# Nanobody swaps against a Microbacterium PIN domain nuclease

The target is the PIN domain nuclease of a toxin-antitoxin system from Microbacterium.

Target sequence: MTSFLLDTHVWLWMLDDNPRLRGRIRAIVQDESSDLHLSAASLWEISIKMHQGRLRLAGSTEEHLRDRLRVTRVSAVPIDASDAFAAGALPHHHADPFDRMIVTHARALKVPLLTADPRLAAYDVETVMD

Starting nanobody, numbered sequentially along the chain: EVQLVESGGGLVQPGGSLRLSCVGSGRFSRYTIAGWYRQAPGQEPEFLARIVLNRYTEYADSVKGRFTISRDLAKSTVYLQMDYLKPEDTAVYYCNALSLLYGDTAWGQGTQVTVSS

A model of the two together, with the target as the first chain:
């Protein structure tokens, strides 16, 4: 069993069976032996988009996102104070606070980050791209 | 418009086999969960099997070991292989599909399976 952290877009592509989910990333997320994690920062980012009307689902945002985590068998990684300090201390390669927290969680868990964003490769984290 | 179409039902002897197919089109040519249910007259629908994200499968205890769900993504088709059929398996069989991102669901029209000596 190998553990991975998903960036926000990779998880959304799983939910949609999006054609952008391909190559090595597709093989990893389709392998049932893969242990998949998602940062609470990704859930925060998605929740903002849902409340802005960018993604619409019946019922509450929390109910939907918890159901999607359960169905995809993806474990959420909570944000604690240590994570907040570590994210703030990252080099200034990228301004997006959600991405900085996602990188922080991948580093804390010592797992590869599945991402299509080449800018995240600038951090000291193993990235897997298709 | 019809977006899921079942086929492969029919009459079979006890102990026999059938393979059901469910073809998705339009919005349901891509789906993240697909499953099979059945309903006998006067009974509530019964869950049989589902395939999730092409990653894992789930089965009802009543059919585990006898039924196998599979999917051919290139053909947008979900299969239910049914082996060692019993008279108790007689029912209308329905496929369904769900898109997790949009929450859309669809059901097929049903295909009759009859198991009798």
């Amino acid at each position: 069993m190998t553990s991975f952290l998903l960036d926000t877009h990779v998880w959304l592509w799983m939910l949609d069976d999006n054609p952008r989910l391909r190559g090595r990333i597709r093989a990893i997320v389709q392998d049932e032996s893969s242990d998949l994690h998602l940062s609470a920062a990704s859930l925060w980012e998605i929740s903002i988009k849902m409340h802005q009307g960018r993604l619409r689902l019946a019922g509450s945002t929390e109910e939907h996102l918890r159901d999607r985590l359960r169905v995809t068998r993806v474990s959420a990684v909570p944000i604690d104070a240590s994570d907040a300090f570590a994210a703030g201390a990252l080099p200034h390669h990228h301004a997006d606070p959600f991405d900085r927290m996602i990188v922080t969680h991948a580093r804390a868990l010592k797992v590869p980050l599945l991402t299509a964003d080449p800018r995240l490769a600038a951090y000291d984290v193993e990235t897997v791209m298709d | 418009e019809v977006q899921l179409v079942e086929s492969g039902g029919g009459l079979v002897q006890p102990g026999g086999s059938l393979r059901l197919s469910c073809v998705g089109s339009g919005r349901f040519s891509r789906y993240t969960i697909a499953g099979w249910y059945r309903q006998a007259p006067g009974q509530e629908p019964e869950f049989l099997a589902r395939i999730v994200l092409n990653r894992y499968t789930e089965y009802a205890d009543s059919v585990k070991g006898r039924f196998t769900i599979s999917r051919d993504l290139a053909k947008s088709t979900v299969y239910l292989q049914m082996d060692y059929l019993k008279p108790e398996d007689t029912a209308v069989y329905y496929c369904n599909a769900l898109s997790l991102l949009y929450g859309d669901t669809a059901w097929g029209q049903g295909t009759q399976v009859t198991v009798s000596s």

Nothing here is measured at the bench: every structure and every change in binding is a model's prediction.

## CDR3 and the edge of CDR1

Trial 1 is L100V. Binder Leu100, in CDR3, rests against target Leu15, Arg68 and Val71, and its backbone hydrogen-bonds to Arg68. The mutant should, by prediction, bind less avidly than the running best, here the starting design. The model cannot place it reliably, so its contacts are unknown. Valine, shorter and branched nearer the backbone, may fit this patch poorly. Leu100 stays.

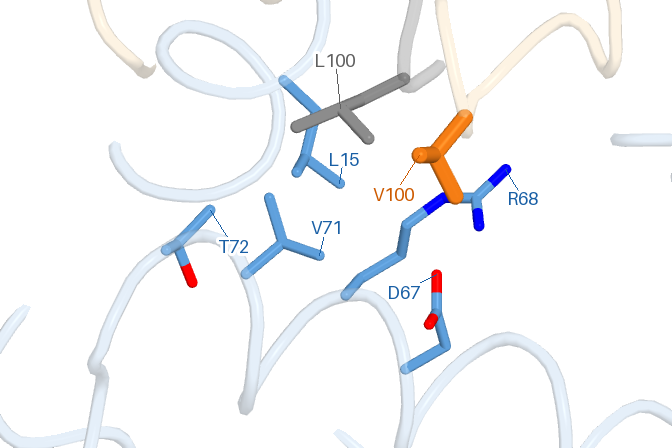
L100V laid onto the earlier pose, with the old side chain gray, the new one orange, and target residues including Leu15, Arg68 and Val71 blue. Throughout, dashed lines are the polar contacts of just the one model drawn; the description keeps to bonds found in a majority of the models.

Trial 2 is Y31F in CDR1, where binder Tyr31 only grazes target Asp17. If tested, it is expected to come out far ahead of the running best. Phe31 makes no lasting target contact, so contacts do not explain the gain, though losing the hydroxyl might help the loop settle. Y31F is carried forward.

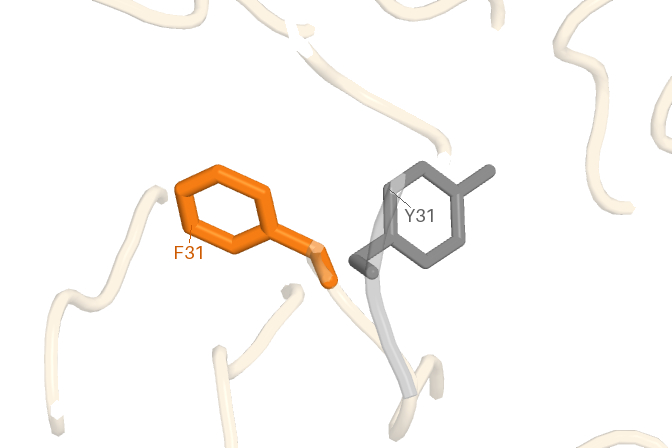
Y31F, with no target residue near enough to draw.

## CDR2 and the flanking loops

Trial 3 pairs N54G in CDR2 with L98F in CDR3. Binder Asn54 brushes target Asp17 and Gln30, while Leu98 has no regular partner on the target. With these swaps, predicted binding holds about steady. Gly54 still skims Gln30, and Phe98 stays out of contact. Binder Arg71 gains a salt bridge to target Asp17, and binder Arg30 and Arg55 gain hydrogen bonds to the target backbone, but binder Thr32 loses its bond to Leu15. These shifts may cancel. The running best is unchanged.

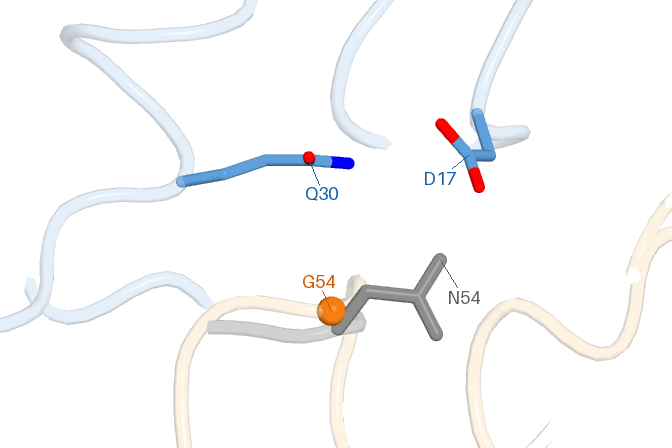
N54G beside target Asp17 and Gln30.

Trial 4 combines S29V, R55E and G103R. Binder Arg55, in CDR2, hydrogen-bonds to the backbone of target Val29, Asp31 and Ser34 and lies against Gln30, Glu32 and Leu36. Binder Ser29 (CDR1) just reaches target Asp16 and Asp17, and Gly103 (CDR3) just reaches target Ala58. Benchmarked against the running best, the variant ranks far lower for predicted binding. No dependable pose emerges. Glutamate cannot donate hydrogen bonds to backbone carbonyls and would face an acidic stretch, making R55E a plausible cause, though it is not isolated. All three swaps are dropped.

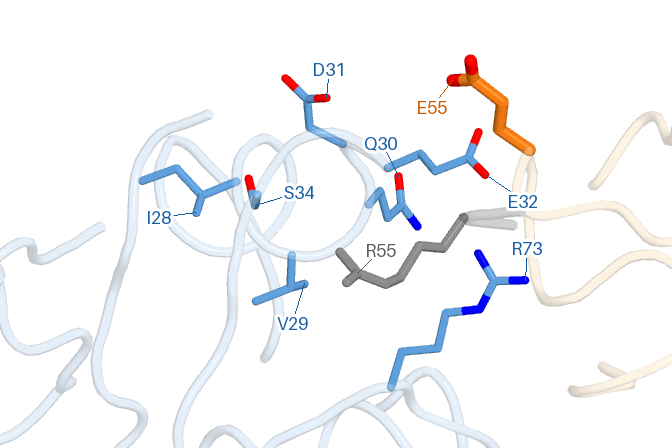
R55E laid onto the earlier pose, near target Val29, Gln30, Asp31, Glu32 and Ser34.

## Around target Leu15, Asp16 and Arg68

Trial 5 makes I33L in CDR1 with L100I and Y102L in CDR3. Binder Leu100 occupies its Leu15, Arg68 and Val71 patch, Ile33 grazes target Val71, and Tyr102 grazes target Asp16, Arg56 and Ala58. From what the model says, the set likely diminishes binding. Ile100 keeps Arg68 and Val71 but loses Leu15, Leu33 loses contact, and Leu102 remains peripheral. Binder Val52 gains packing on Val71, while CDR2 hydrogen bonds shift or disappear. Poor fit of a beta-branched residue at position 100 would agree with trial 1, but the other swaps may contribute. None is kept.

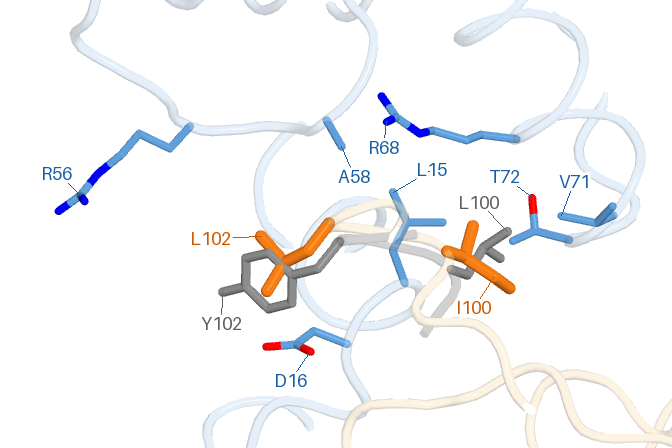
L100I and Y102L among target Leu15, Asp16, Arg56, Ala58, Arg68 and Val71.

Trial 6 changes consecutive CDR3 residues: L100A, L101I and Y102F. Binder Leu100 and Tyr102 start as in trial 5. Leu101 sits against target Leu15, Asp16 and Leu57, its backbone bonding to Ala58 and Arg68. Versus the running best, the variant is predicted to bind far worse. Its placement is too uncertain to read contacts from. Alanine removes much of the nonpolar surface at position 100, and isoleucine may distort the neighboring backbone. The set is discarded.

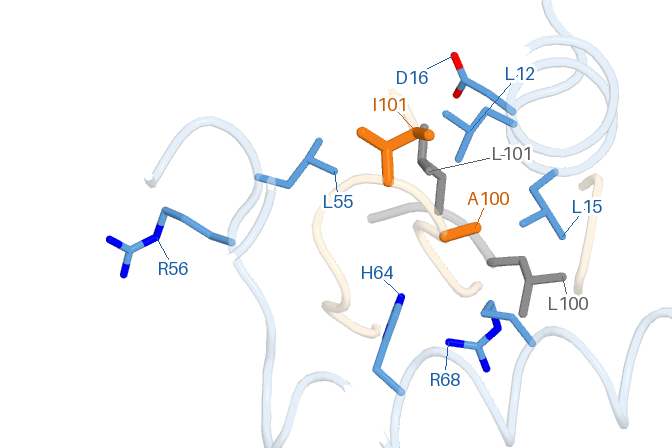
L101I and L100A with target residues including Leu12, Leu15, Asp16 and Arg68.

Trial 7 brings together T32S, N54G and S99N. Binder Thr32, in CDR1, hydrogen-bonds to the backbone of target Leu15 and lies along Leu15, Asp16 and Asp17. Asn54 brushes target Asp17 and Gln30, and Ser99, in CDR3, has no stable contact. The modelled mutant should bind more avidly than the running best. Ser32 keeps the hydrogen bond with less packing, Gly54 skims Gln30, and Asn99 hydrogen-bonds to Asp16. The backbones of binder Leu100 and Leu101 now bond to that of Leu15, and binder Arg71 bridges to Asp17. That bridge also appears in trial 3 without net benefit, so asparagine's longer reach may matter more, although no swap is isolated. All three are carried forward.

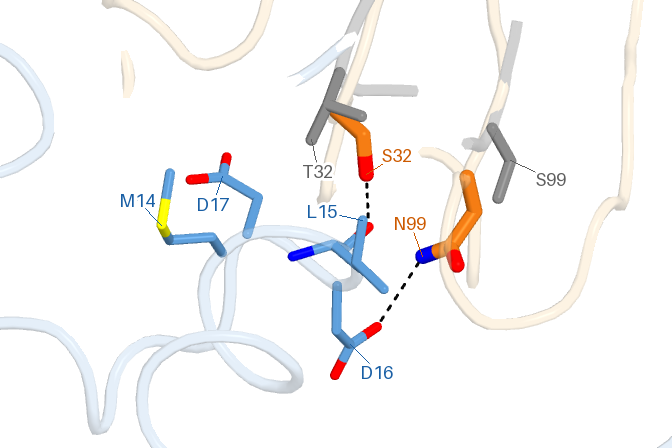
T32S and S99N beside target Met14, Leu15, Asp16 and Asp17.

Trial 8 joins two reversions, F31Y and N99S, to Y102R. Binder Phe31 grazes target Asp17, Asn99 bonds to Asp16, and Tyr102 lightly touches target Asp16 and Arg56. If tested, this variant is expected to come out far behind the running best. Arg102 forms a salt bridge with Asp16, but Ser99 lacks the hydrogen bond, Tyr31 is out of contact, and binder Arg71 loses Asp17. The new charge pair apparently cannot offset the other changes, and trial 2 suggests that Tyr31 alone could be costly. The running best stands.

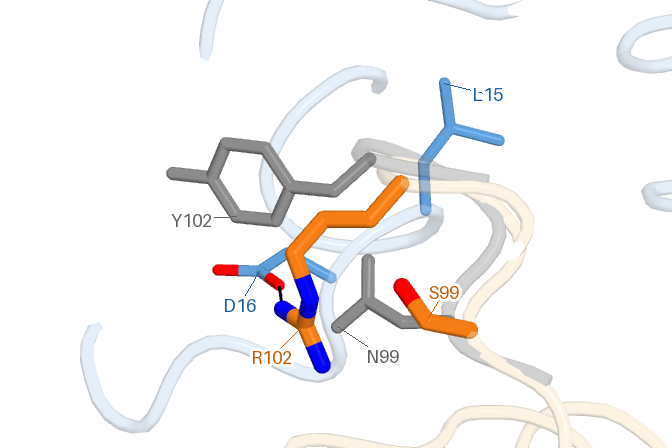
N99S and Y102R beside target Leu15 and Asp16.

## Around target Glu32, Val71 and Arg73

Trial 9 is R55F with Y56R, both in CDR2. Binder Arg55 bonds to the backbone of target Val29, Asp31, Ser34 and Thr72. Binder Tyr56 leans on target Glu32 and Arg73 and bonds to the Val71 backbone. With this pair, predicted binding weakens. Phe55 retains only packing on target Gln30. The binder's new Arg56 keeps the Val71 bond but brings positive charge close to Arg73. Lost hydrogen bonds and repulsion may both count, and neither swap is kept.

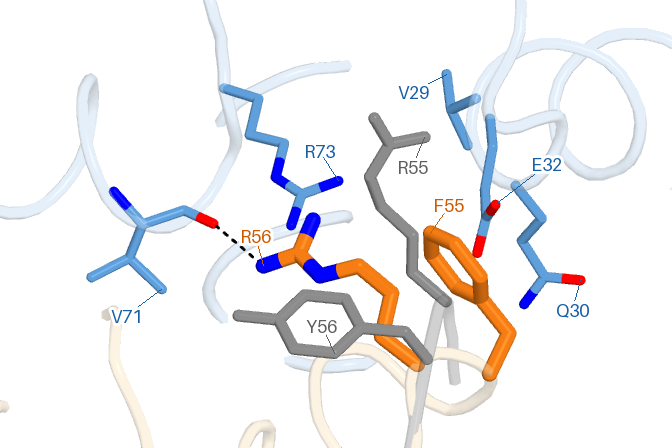
R55F and Y56R, with the old binder laid onto the new pose, near target Val29, Gln30, Glu32, Val71 and Arg73.

Trial 10 pairs A34V in CDR1 with L98F in CDR3. Neither original binder residue touches the target consistently. Benchmarked against the running best, the variant ranks higher for computed binding. Val34 remains out of contact, Phe98 just reaches target Arg68, and binder Tyr102 settles against Asp16. These contacts explain little, but the larger side chains may brace the loops from within. L98F is also part of the neutral trial 3, so any benefit from it may depend on context. Both swaps are carried forward.

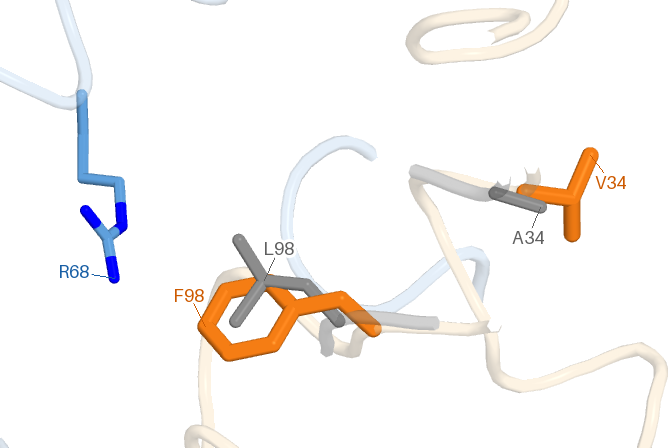
L98F and A34V with target Arg68.

Trial 11 is V52W in CDR2 with L100Q in CDR3. Binder Val52 brushes target Val71, while Leu100 packs against Leu15, Arg68 and Val71 and bonds through its backbone to the first two. Versus the running best, the pair binds far worse in the model. No trustworthy pose results. Glutamine may be too polar for the patch, and tryptophan may crowd Val71, but the effects cannot be separated. Both are dropped.

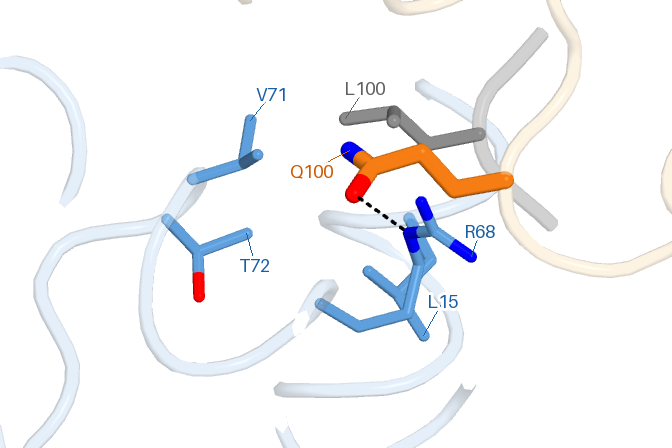
L100Q with target Leu15, Arg68, Val71 and Thr72.

Trial 12 combines F31W and Y56F. Binder Phe31 skims target Asp16 and Asp17, and Tyr56 has its Glu32 and Arg73 packing and its bond to the Val71 backbone. The mutant is expected to bind less avidly than the running best. Trp31 only grazes Asp17, and Phe56 keeps only Arg73. Binder Arg55 also loses its bond to target Asp31, and Tyr102 its packing on Asp16. The Tyr56 hydroxyl probably helps anchor CDR2, though the bulk of Trp31 could matter too. Neither swap is retained.

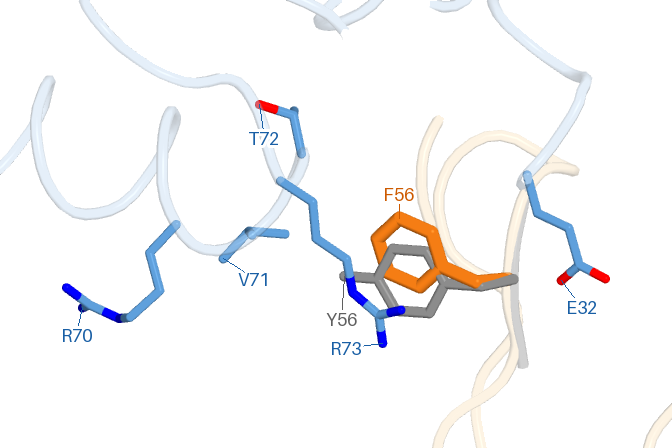
Y56F near target Glu32, Val71, Thr72 and Arg73.

Trial 13 is L53V alone. Binder Leu53, in CDR2, rests on target Met14 and Thr72. If tested, it should come out ahead of the running best, the model predicts. Val53 keeps both partners, and binder Ser32 gains packing on target Leu15. The smaller side chain may let the neighboring loop sit closer. L53V is carried forward.

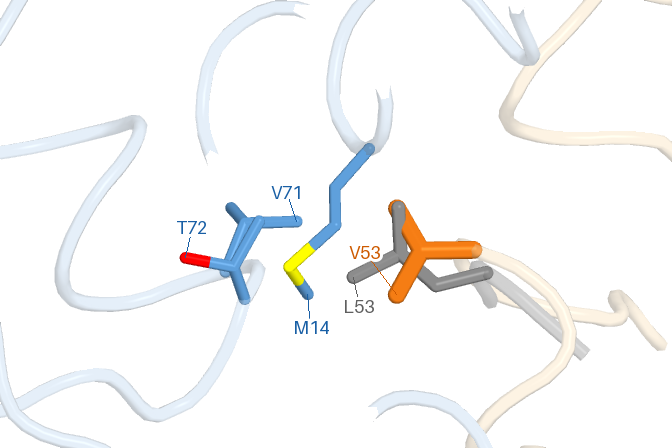
L53V with target Met14, Val71 and Thr72.

Trial 14 is Y56R alone. Binder Tyr56 lies against target Glu32, Val71 and Arg73 and bonds to the Val71 backbone. With Y56R, modelled binding weakens sharply. Arginine preserves that bond but packs only against the like-charged Arg73. Binder Arg55 loses its contacts with target Ser34 and Leu36, and binder Ser32 its packing on Leu15. Repulsion and the missing ring likely unsettle the wider interface, consistent with trial 9. Tyr56 stays.

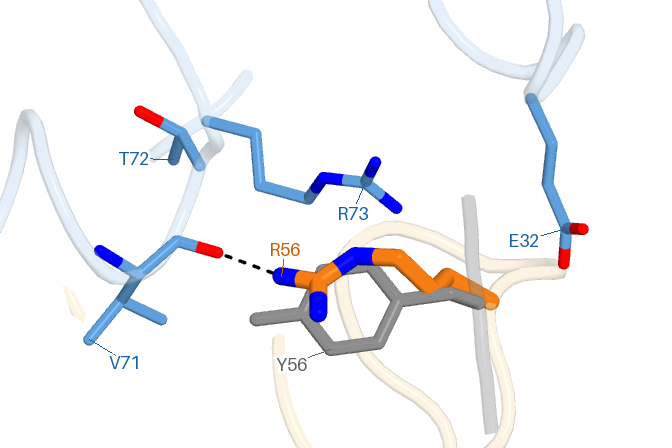
Y56R with target Glu32, Val71, Thr72 and Arg73.

## CDR3 beside target Asp16 and Asp67

Trial 15 makes F31Y, L100Y and Y102W. Binder Phe31 grazes target Asp16 and Asp17, Leu100 fills the Leu15, Arg68 and Val71 patch, and Tyr102 rests on Asp16. From what the model says, the set likely diminishes binding greatly. Tyr100 keeps the packing partners and adds a hydrogen bond to target Asp67, but loses the backbone bond to Leu15. Trp102 shifts to target Arg56, and Tyr31 is out of contact. Binder Ser32, Arg71 and Asn99 all lose contacts along target Leu15 to Asp17, despite gains by binder Arg30 and Leu101. The larger rings may displace CDR3, and Tyr31 is again a suspect. The swaps are dropped.

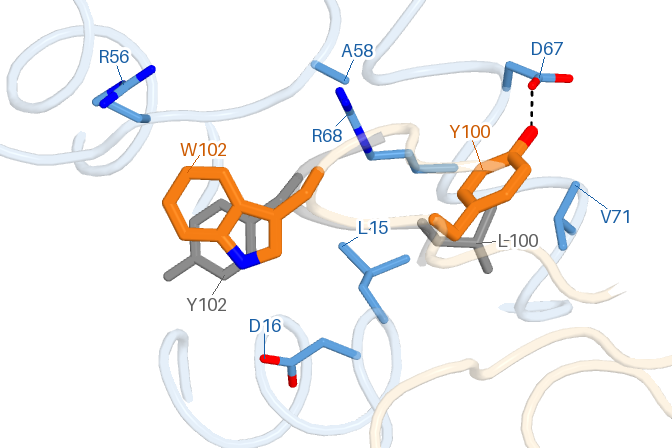
L100Y and Y102W among target Leu15, Asp16, Arg56, Asp67, Arg68 and Val71.

## The whole interface

The overall best is the trial 13 design, carrying Y31F, T32S, A34V, L53V, N54G, L98F and S99N. It is predicted to bind far better than the start, and its interface is modelled with confidence.

Final sequence: EVQLVESGGGLVQPGGSLRLSCVGSGRFSRFSIVGWYRQAPGQEPEFLARIVVGRYTEYADSVKGRFTISRDLAKSTVYLQMDYLKPEDTAVYYCNAFNLLYGDTAWGQGTQVTVSS

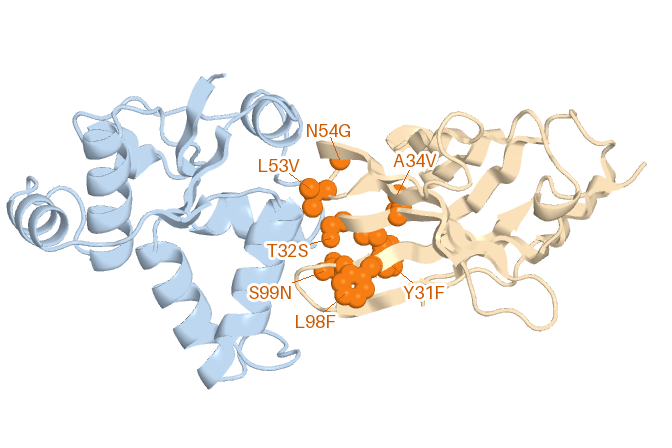
The final complex, with the target pale blue, the binder pale orange, and side chains that differ from the start as orange spheres.

The predictions favor a binder that combines compact nonpolar packing with hydrogen bonds to the target's exposed backbone. In CDR3, this means leucine at position 100 against target Leu15, Arg68 and Val71, with Leu101 alongside. In CDR2, it means a small hydrophobic Val53 on target Met14 and Thr72, Arg55 donating hydrogen bonds to the target backbone, and Tyr56 offering both ring and hydroxyl near Val71 and Arg73. Target Asp16 and Asp17 are met by binder Arg30, Arg71 and Asn99, while binder Ser32 bonds to the Leu15 backbone. With little direct contact, phenylalanine is strongly favored over tyrosine at binder position 31, and Val34 and Phe98 are favored as a pair.

The clearest things to avoid, from single swaps, are tyrosine at binder position 31, arginine at 56 and valine at 100. Combined swaps also argue, less directly, against replacing Arg55, removing the Tyr56 hydroxyl, or putting alanine, isoleucine, glutamine or tyrosine at 100. A new salt bridge or hydrogen bond is no guarantee of better predicted binding when the existing contacts along target Leu15 to Asp17 give way.